# Antibody side chains at a charged surface of Euzebya NADH dehydrogenase

This site on NADH dehydrogenase from Euzebya mixes acidic and basic side chains with small nonpolar patches. An antibody that covers it must make up for the water it displaces from charged groups while fitting the surface between them.

Target sequence: MFRRRDPKTDVIRRLPAFADQSTRRVADASKVLDLVTVEAGHTLLTQGDLGHEFYLVVEGRARVERDGQVIAHISDGAVIGEMALVGAGRRNATVVAETEMVLATSTRPYFAGLVAEFPGFGRQVRQASEARTAVPA

Starting antibody Fv: VH: EVQLVESGGGLVQPGGSLRLSCAASGFTISFSGMSWVRQAPGKGLEWVSVIGLRGSTYYADSVKGRFTISRHNSKNTLYLQMNSLRAEDTAVYYCARAGLRFDVWGQGTTVTVSS VL: DIVMTQSPSFLSASVGDRVTITCRASQGIGYNLAWYQQKPGKAPKLLIYAADTLQSGVPSRFSGSGSGTEFTLTISSLQPEDFATYYCQQKDVDYIYTFGQGTKLEIK

Predicted complex (target, then binder):
Amino acid sequence: MFRRRDPKTDVIRRLPAFADQSTRRVADASKVLDLVTVEAGHTLLTQGDLGHEFYLVVEGRARVERDGQVIAHISDGAVIGEMALVGAGRRNATVVAETEMVLATSTRPYFAGLVAEFPGFGRQVRQASEARTAVPA
Amino acid sequence: EVQLVESGGGLVQPGGSLRLSCAASGFTISFSGMSWVRQAPGKGLEWVSVIGLRGSTYYADSVKGRFTISRHNSKNTLYLQMNSLRAEDTAVYYCARAGLRFDVWGQGTTVTVSS
Amino acid sequence: DIVMTQSPSFLSASVGDRVTITCRASQGIGYNLAWYQQKPGKAPKLLIYAADTLQSGVPSRFSGSGSGTEFTLTISSLQPEDFATYYCQQKDVDYIYTFGQGTKLEIK
Repeated sequence: MFRRRDPKTDVIRRLPAFADQSTRRVADASKVLDLVTVEAGHTLLTQGDLGHEFYLVVEGRARVERDGQVIAHISDGAVIGEMALVGAGRRNATVVAETEMVLATSTRPYFAGLVAEFPGFGRQVRQASEARTAVPA
Repeated sequence: EVQLVESGGGLVQPGGSLRLSCAASGFTISFSGMSWVRQAPGKGLEWVSVIGLRGSTYYADSVKGRFTISRHNSKNTLYLQMNSLRAEDTAVYYCARAGLRFDVWGQGTTVTVSS
Repeated sequence: DIVMTQSPSFLSASVGDRVTITCRASQGIGYNLAWYQQKPGKAPKLLIYAADTLQSGVPSRFSGSGSGTEFTLTISSLQPEDFATYYCQQKDVDYIYTFGQGTKLEIK
């Protein structure tokens, strides 16, 4: 049995969310994820907007701003935009690319399924949420 | 099936130059980060440089300005150009598939900088 | 740069022992911590990444824990093949990687 080589699947399997999954399972995740590249200065999320998409950082660095102040820097392996999708909420921060970034992205209809079906993705969402909700008032 | 093989090490005088190569098989190097890590005799691991899948490069302070990481995607090969070599650059040089984890390593190539 | 400090630097233990190795980061690194095993004359081998995730093919007697600044590698029942040097590694947001100084685990 021969499998067609898929550059997207090869990149996505490197993410911690999918690293211990079979090739078939990673290919399934790849069907609902897109790889995108954004330039430095691109705004990924705007504080106050309704949440529709999330991102997994494959490569690059971004800053996180809340109320006009930089509150964090994030890089490879981070999940972005998950908090609005775990609920029906609005973005609680603005996220801006500081470098060119490679991202895996998907949308609200697929988010819950990815969390349920991929324990590594669920762990990353939980870890990211813990880091962000632990920020002092 | 996934393999990295370094080559190009050897004896070189201080101030000299050397280019290391790392041939990859079983995966495409442009779909991940790639890194060089060195280990001086009897010492620990020291990270040297990384190149990202989109070509961004980063260096340890100890080699910045003297070493250049690069790759040739169609040859599936990673390189380290080392200029202005010093005695403290003497080490085994490993290439590795990089990122948040270095999960594939070569067996290393030895660089000796000595008069 | 973020400094990674391992303790102990040297450990003597017997087959069957539970062994714990600690790695402390000079500033918070979240979960961005990996553990490597290296035997003399060989390349390092990845054991644990993302602080607590076992690399495929690594025996389940290895486990990792921690976040922020303190991390632990545990070997639940030491085997003869586990005598090696162990390194922790972090990556920061500026793509600087640093290794701990290593912990040499020797047979008692």

Heavy and light chain residues carry the prefixes H: and L:, and target residues have none. Numbering is sequential along each chain and follows no antibody scheme. All structures and binding outcomes here are computed, and none is measured.

## The central arginine and its surroundings

The first variant combines H:R101->W with L:S56->R and is predicted to improve binding. In CDR-H3, H:R101 sits near the like charge of R14, whereas the neutral tryptophan rests against P16. In CDR-L2, a glancing contact with D20 becomes a hydrogen bond to its backbone. Either replacement could help, and both are carried forward in the best design so far.

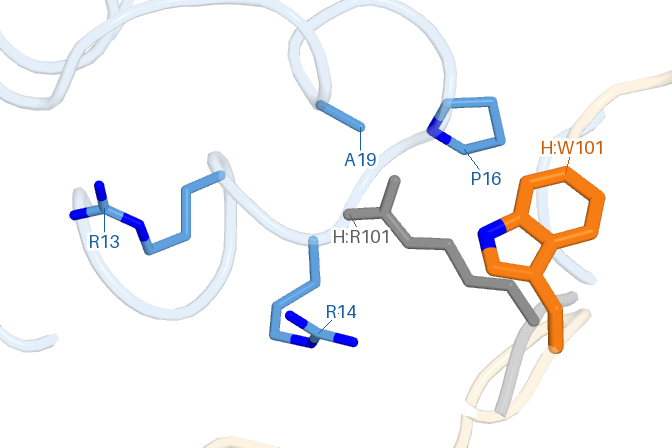
H:R101->W is shown with the old side chain gray, the new one orange, and target residues R13, R14, P16 and A19 blue. Each close-up shows one of several predicted models, with close polar atoms joined by dashes; the discussion ignores those that don't recur across predictions.

L:Y31->W with L:R56->N gives a predicted loss. The tryptophan in CDR-L1 keeps the tyrosine's contact with Q127 and also reaches Q124, but the shorter L:N56 gives up the bond to D20. The broader ring contact may not make up for that bond.

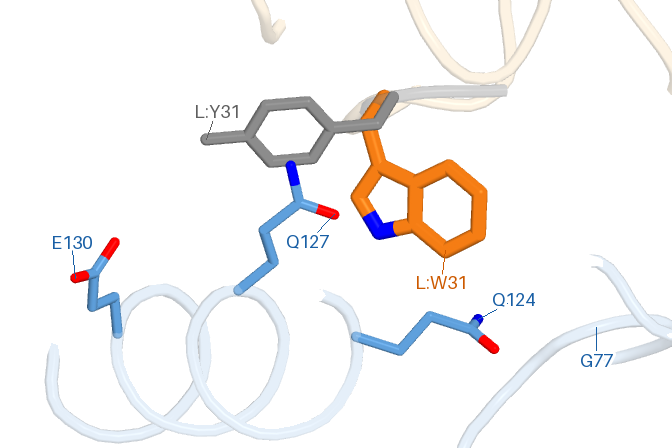
L:Y31->W is shown near Q124, Q127 and E130.

With H:D103->Y and L:D94->N, the antibody is far less likely to bind, by the model. The aspartates form salt bridges with R14 and R61, respectively. H:Y103 still lies against R14 and hydrogen bonds to its backbone, while L:N94 only grazes R61. Removing two charge pairs is a plausible cause, although contacts from H:F31 to D10 and H:R54 to E59 also disappear.

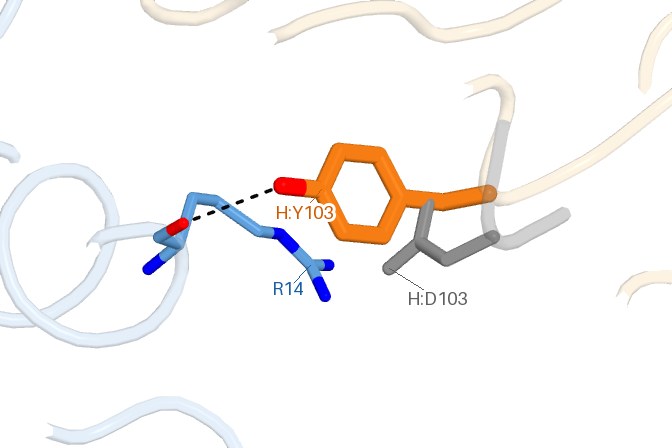
H:D103->Y is shown beside R14.

## CDR-L3 and the neighboring heavy chain loops

L:K91->R together with L:Y95->K is predicted to impair binding severely. L:K91 forms a salt bridge with D76, and L:Y95 lies against G60 and D76, hydrogen bonding to both. The variant has no reliable placement on the target, so its contacts are unknown. More positive charge near D76 apparently cannot substitute for the original fit.

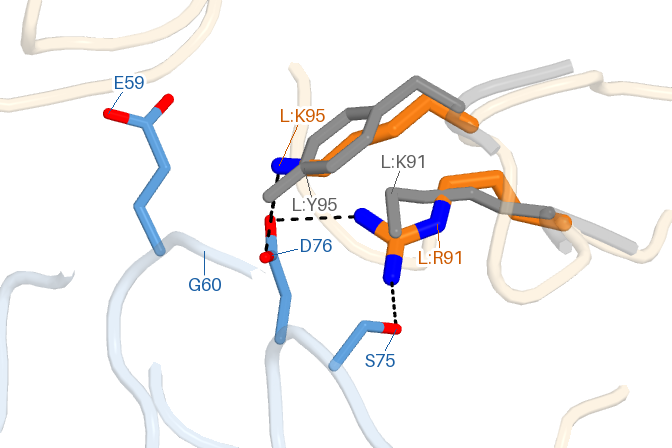
L:Y95->K and L:K91->R appear with E59, G60, S75 and D76.

A large predicted loss follows L:R56->S and L:V93->G. These remove the arginine bonded to D20 and a valine nestled among R61, H73, I74 and S75, and the model finds no dependable binding arrangement. Glycine may both leave a gap and loosen CDR-L3, but its effect cannot be separated from that of the serine.

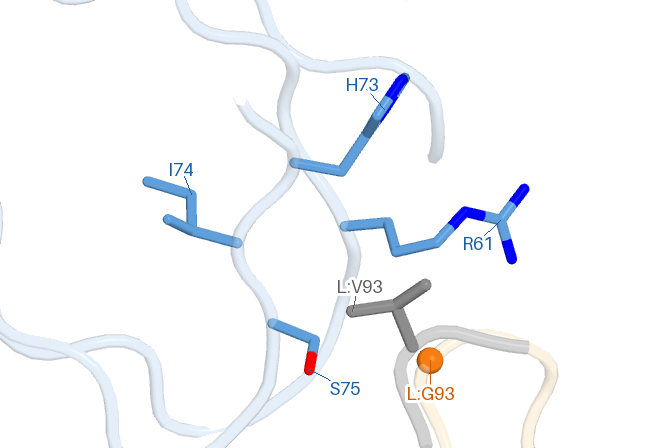
L:V93->G is shown among R61, H73, I74 and S75.

Pairing H:L53->V with H:D103->L is predicted to diminish binding sharply. H:L53 in CDR-H2 rests against E59 and bonds to it through the antibody backbone, while H:D103 pairs with R14. Valine has less reach and leucine has no charge, which may matter, but the resulting complex is too uncertain to interpret.

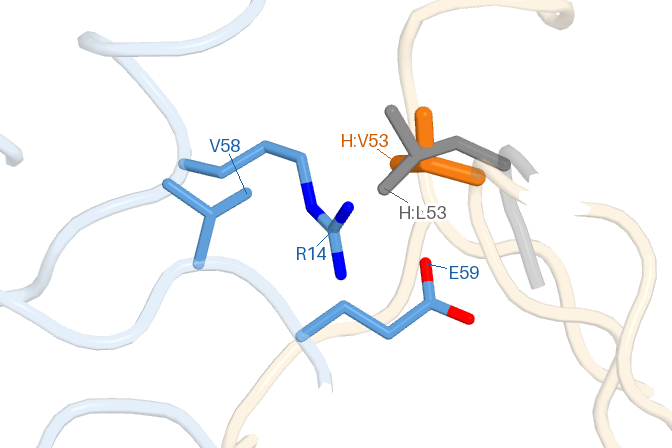
H:L53->V appears with R14, V58 and E59.

H:F31->S with L:V93->H makes the antibody less likely to bind, by the model. The phenylalanine covers P7, D10 and V11, whereas serine only skims this helix. L:H93 meets H73 and makes a backbone hydrogen bond to R61, but loses the valine's contacts with I74 and S75, and L:K91 no longer nestles against D76. Poorer surface fit in both chains is a likely explanation.

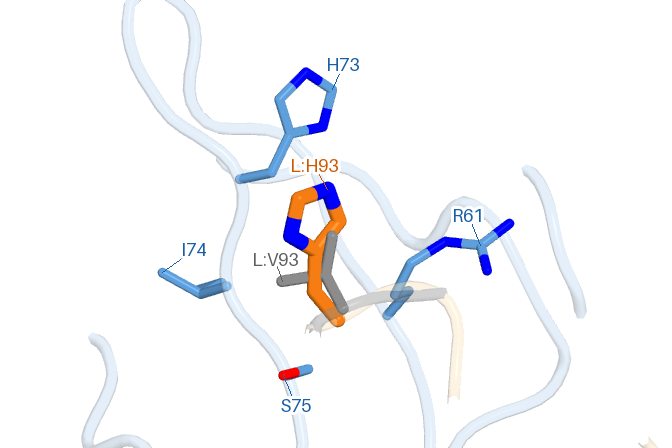
L:V93->H is shown beside R61, H73, I74 and S75.

## CDR-H1 and the base of CDR-H3

H:S32->G and H:R97->Y together yield a predicted loss. Glycine gives up a faint contact with R14, while tyrosine replaces a positive charge near R14 with a ring that lies against it. H:L53 also gains contact with V102. These contacts do not explain the loss, though glycine might make CDR-H1 too flexible.

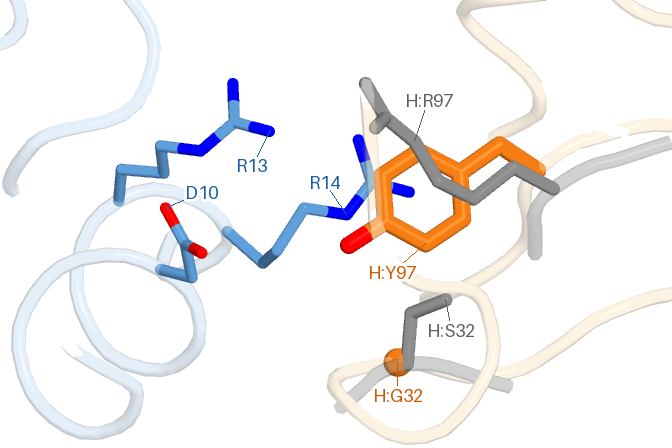
H:R97->Y and H:S32->G appear with D10, R13 and R14.

H:G33->Q and H:A98->G together are predicted to boost binding. Where H:G33 has no lasting contact, glutamine hydrogen bonds to both E59 and D76, its amide donating to acidic partners without adding charge. Neither H:A98 nor H:G98 steadily engages the target in this comparison. Elsewhere, H:R54 gains contact with T37 and L:K91 fits less closely against D76. The glutamine offers the more evident explanation, but it is not tested alone, and both replacements enter the best design so far.

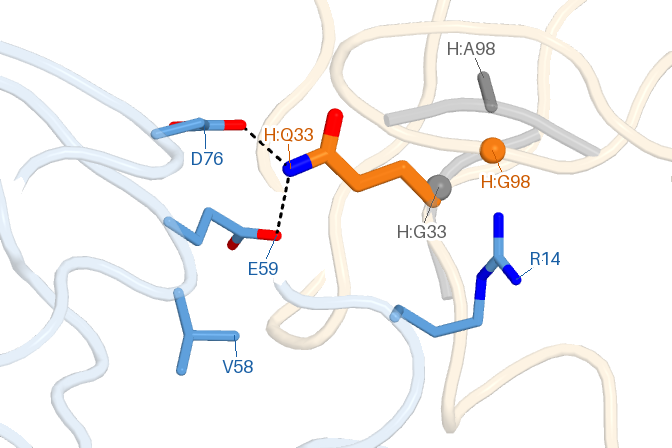
H:G33->Q and H:A98->G are shown with R14, V58, E59 and D76.

## CDR-H2 and the edges of the site

The variant carrying H:S56->D and L:Y31->M is predicted to impair binding. H:S56 brushes E59, whereas aspartate makes no stable contact, and the bond from H:Q33 to E59 is lost. Methionine retains little of the tyrosine's contact with Q127. An unwelcome negative charge near E59 or the missing ring could be responsible.

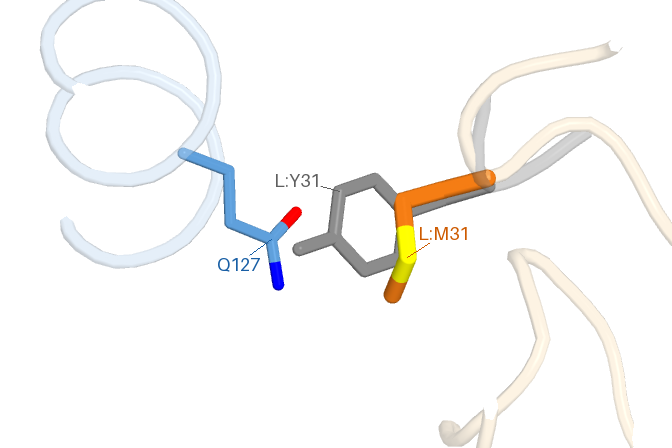
L:Y31->M is shown beside Q127.

H:R54->F with L:Y95->F brings a large predicted loss. H:R54 stretches across T37, E100 and V102 and forms a salt bridge with E100, while L:Y95 hydrogen bonds to D76 and the G60 backbone. Phenylalanine supplies neither the charge nor the hydroxyl. This may account for the loss, although the variant cannot be positioned with confidence.

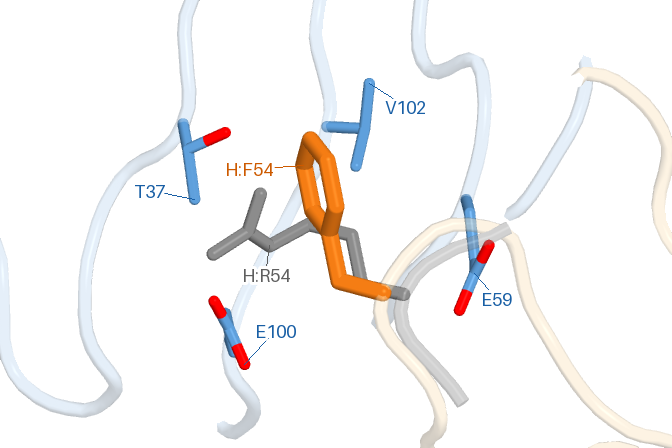
H:R54->F appears with T37, E59, E100 and V102.

By the model, H:L53->H plus H:D103->N leaves the antibody much less likely to bind. Histidine keeps the backbone hydrogen bond to E59 but loses the leucine's fit against V11 and E59. Asparagine, though close to aspartate in size, lets go of R14. The H:Q33 bond to E59 and the H:R54 contact with T37 also vanish, suggesting a disturbance beyond the replaced residues.

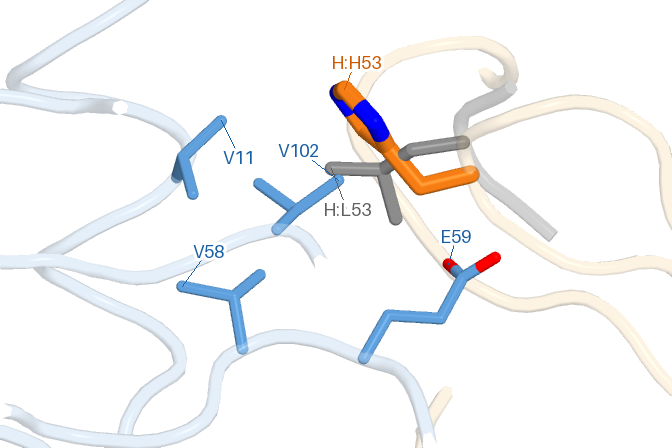
H:L53->H is shown among V11, V58, E59 and V102.

Predicted binding is essentially unchanged by H:F27->M and L:D52->S. The original residues lie at the margins, with H:F27 just reaching R5 and L:D52 just reaching R123 and Q127. Neither replacement holds a contact, so little seems to be at stake. The pair is not carried forward.

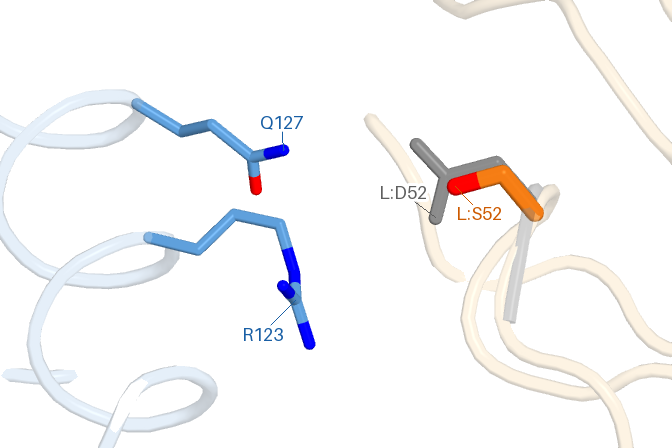
L:D52->S is shown near R123 and Q127.

## The heavy chain loops across R14, P16 and E100

H:F31->D with H:R54->K leaves predicted binding about level. Aspartate trades the ring's contacts with P7 and D10 for a backbone hydrogen bond to R14, while sitting near the like charge of D10. Lysine still spans T37, E100 and V102, with a backbone hydrogen bond to E59 in place of the E100 salt bridge. The bridge between H:D103 and R14 also lapses, so neither bridge appears indispensable here. Gains and losses may cancel, and the best design so far stands.

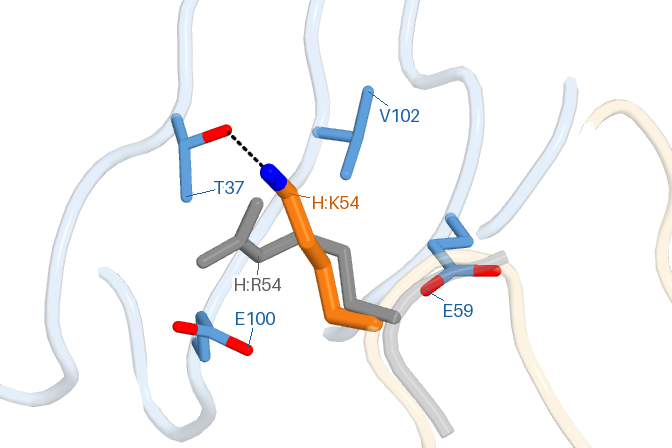
H:R54->K appears with T37, E59, E100 and V102.

H:L100->Y combined with H:W101->R is predicted to diminish binding greatly. H:L100 fits against P16 and D76, and H:W101 also covers P16. No trustworthy complex emerges for the variant. Tyrosine may be too bulky for the leucine's place, and arginine restores a charge that lies close to R14 in the starting design.

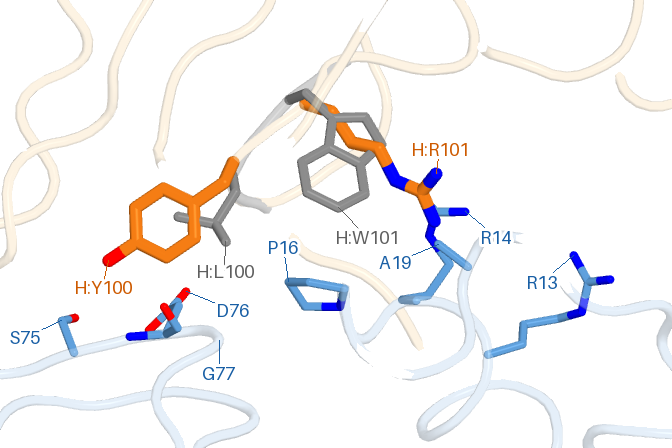
H:L100->Y and H:W101->R are laid onto the earlier design's pose, near R14, P16, A19 and D76.

A large predicted loss accompanies H:S32->R and H:R54->K. Unlike the lightly touching serine, H:R32 presses against R14 and brings positive charge close to both R5 and R14. Lysine retains contact with E100 and V102 but loses T37 and the salt bridge, and the antibody shifts on the target. Since the same lysine is tolerated alongside H:D31, repulsion at H:R32 is the likelier cause.

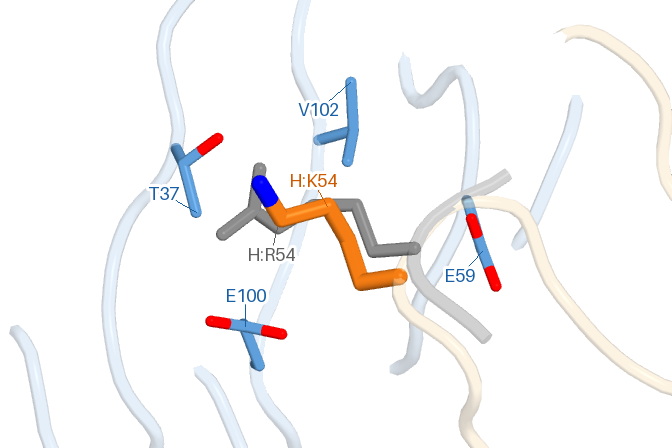
H:R54->K is shown against T37, E59, E100 and V102.

H:S32->D with H:R97->Y produces a predicted gain. Aspartate turns the faint contact with R14 into a close one with a salt bridge, while tyrosine removes a nearby positive charge and rests against the same arginine. H:F31 also regains V11. Because this tyrosine accompanies a loss when paired with H:G32, the acid may be the important difference, although that earlier variant also lacks H:Q33 and H:G98. Both replacements are kept.

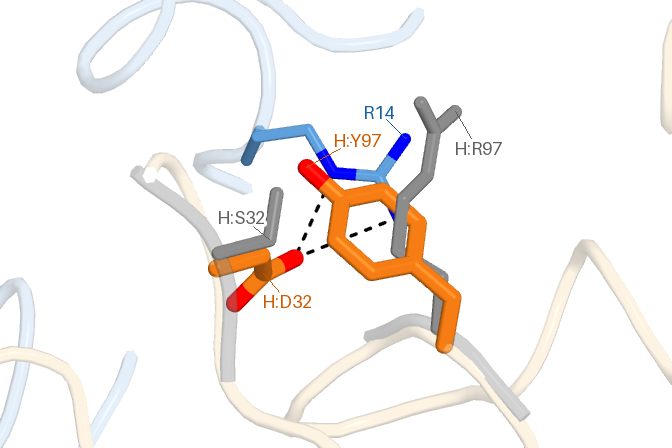
H:S32->D and H:R97->Y are shown around R14.

## The whole interface

This last variant is the best overall and, by the model, is far more likely to bind than the starting antibody. It carries H:S32->D, H:G33->Q, H:R97->Y, H:A98->G, H:R101->W and L:S56->R.

Final sequence: VH: EVQLVESGGGLVQPGGSLRLSCAASGFTISFDQMSWVRQAPGKGLEWVSVIGLRGSTYYADSVKGRFTISRHNSKNTLYLQMNSLRAEDTAVYYCAYGGLWFDVWGQGTTVTVSS VL: DIVMTQSPSFLSASVGDRVTITCRASQGIGYNLAWYQQKPGKAPKLLIYAADTLQRGVPSRFSGSGSGTEFTLTISSLQPEDFATYYCQQKDVDYIYTFGQGTKLEIK

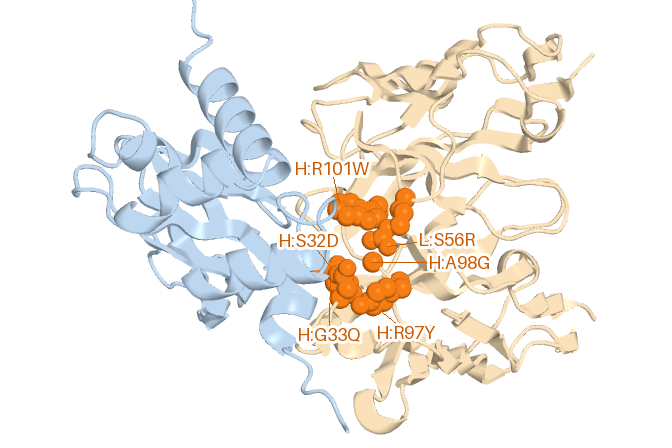
The final complex shows the target in pale blue, the antibody in pale orange, and side chains that differ from the start as orange spheres.

The predictions favor acidic and aromatic side chains around R14, with H:D32 and H:D103 forming salt bridges and H:Y97 lying alongside. Nearby, they favor nonpolar cover from H:L100 and H:W101 at P16. H:F31 covers P7, D10 and V11, although aspartate is tolerated there in one pairing.

The acidic region is best served by hydrogen bond donors and well placed positive charges. H:Q33 links E59 and D76, L:Y95 and L:K91 engage D76, and a long basic side chain at H:54 reaches E100, beside H:L53 at E59. The light chain completes the fit with an acid at L:94 for R61, a compact valine at L:93 and a ring at L:31 for Q127. The value of L:R56 is less certain, since it ends up near the like charge of R13 without its bond to D20.

Because the replacements come in pairs, preferences at single positions remain inferences. Taken together, the predictions favor avoiding positive charge beside R14, keeping the acids that face R14 and R61, and preserving the close fit and polar groups of CDR-H2 and CDR-L3.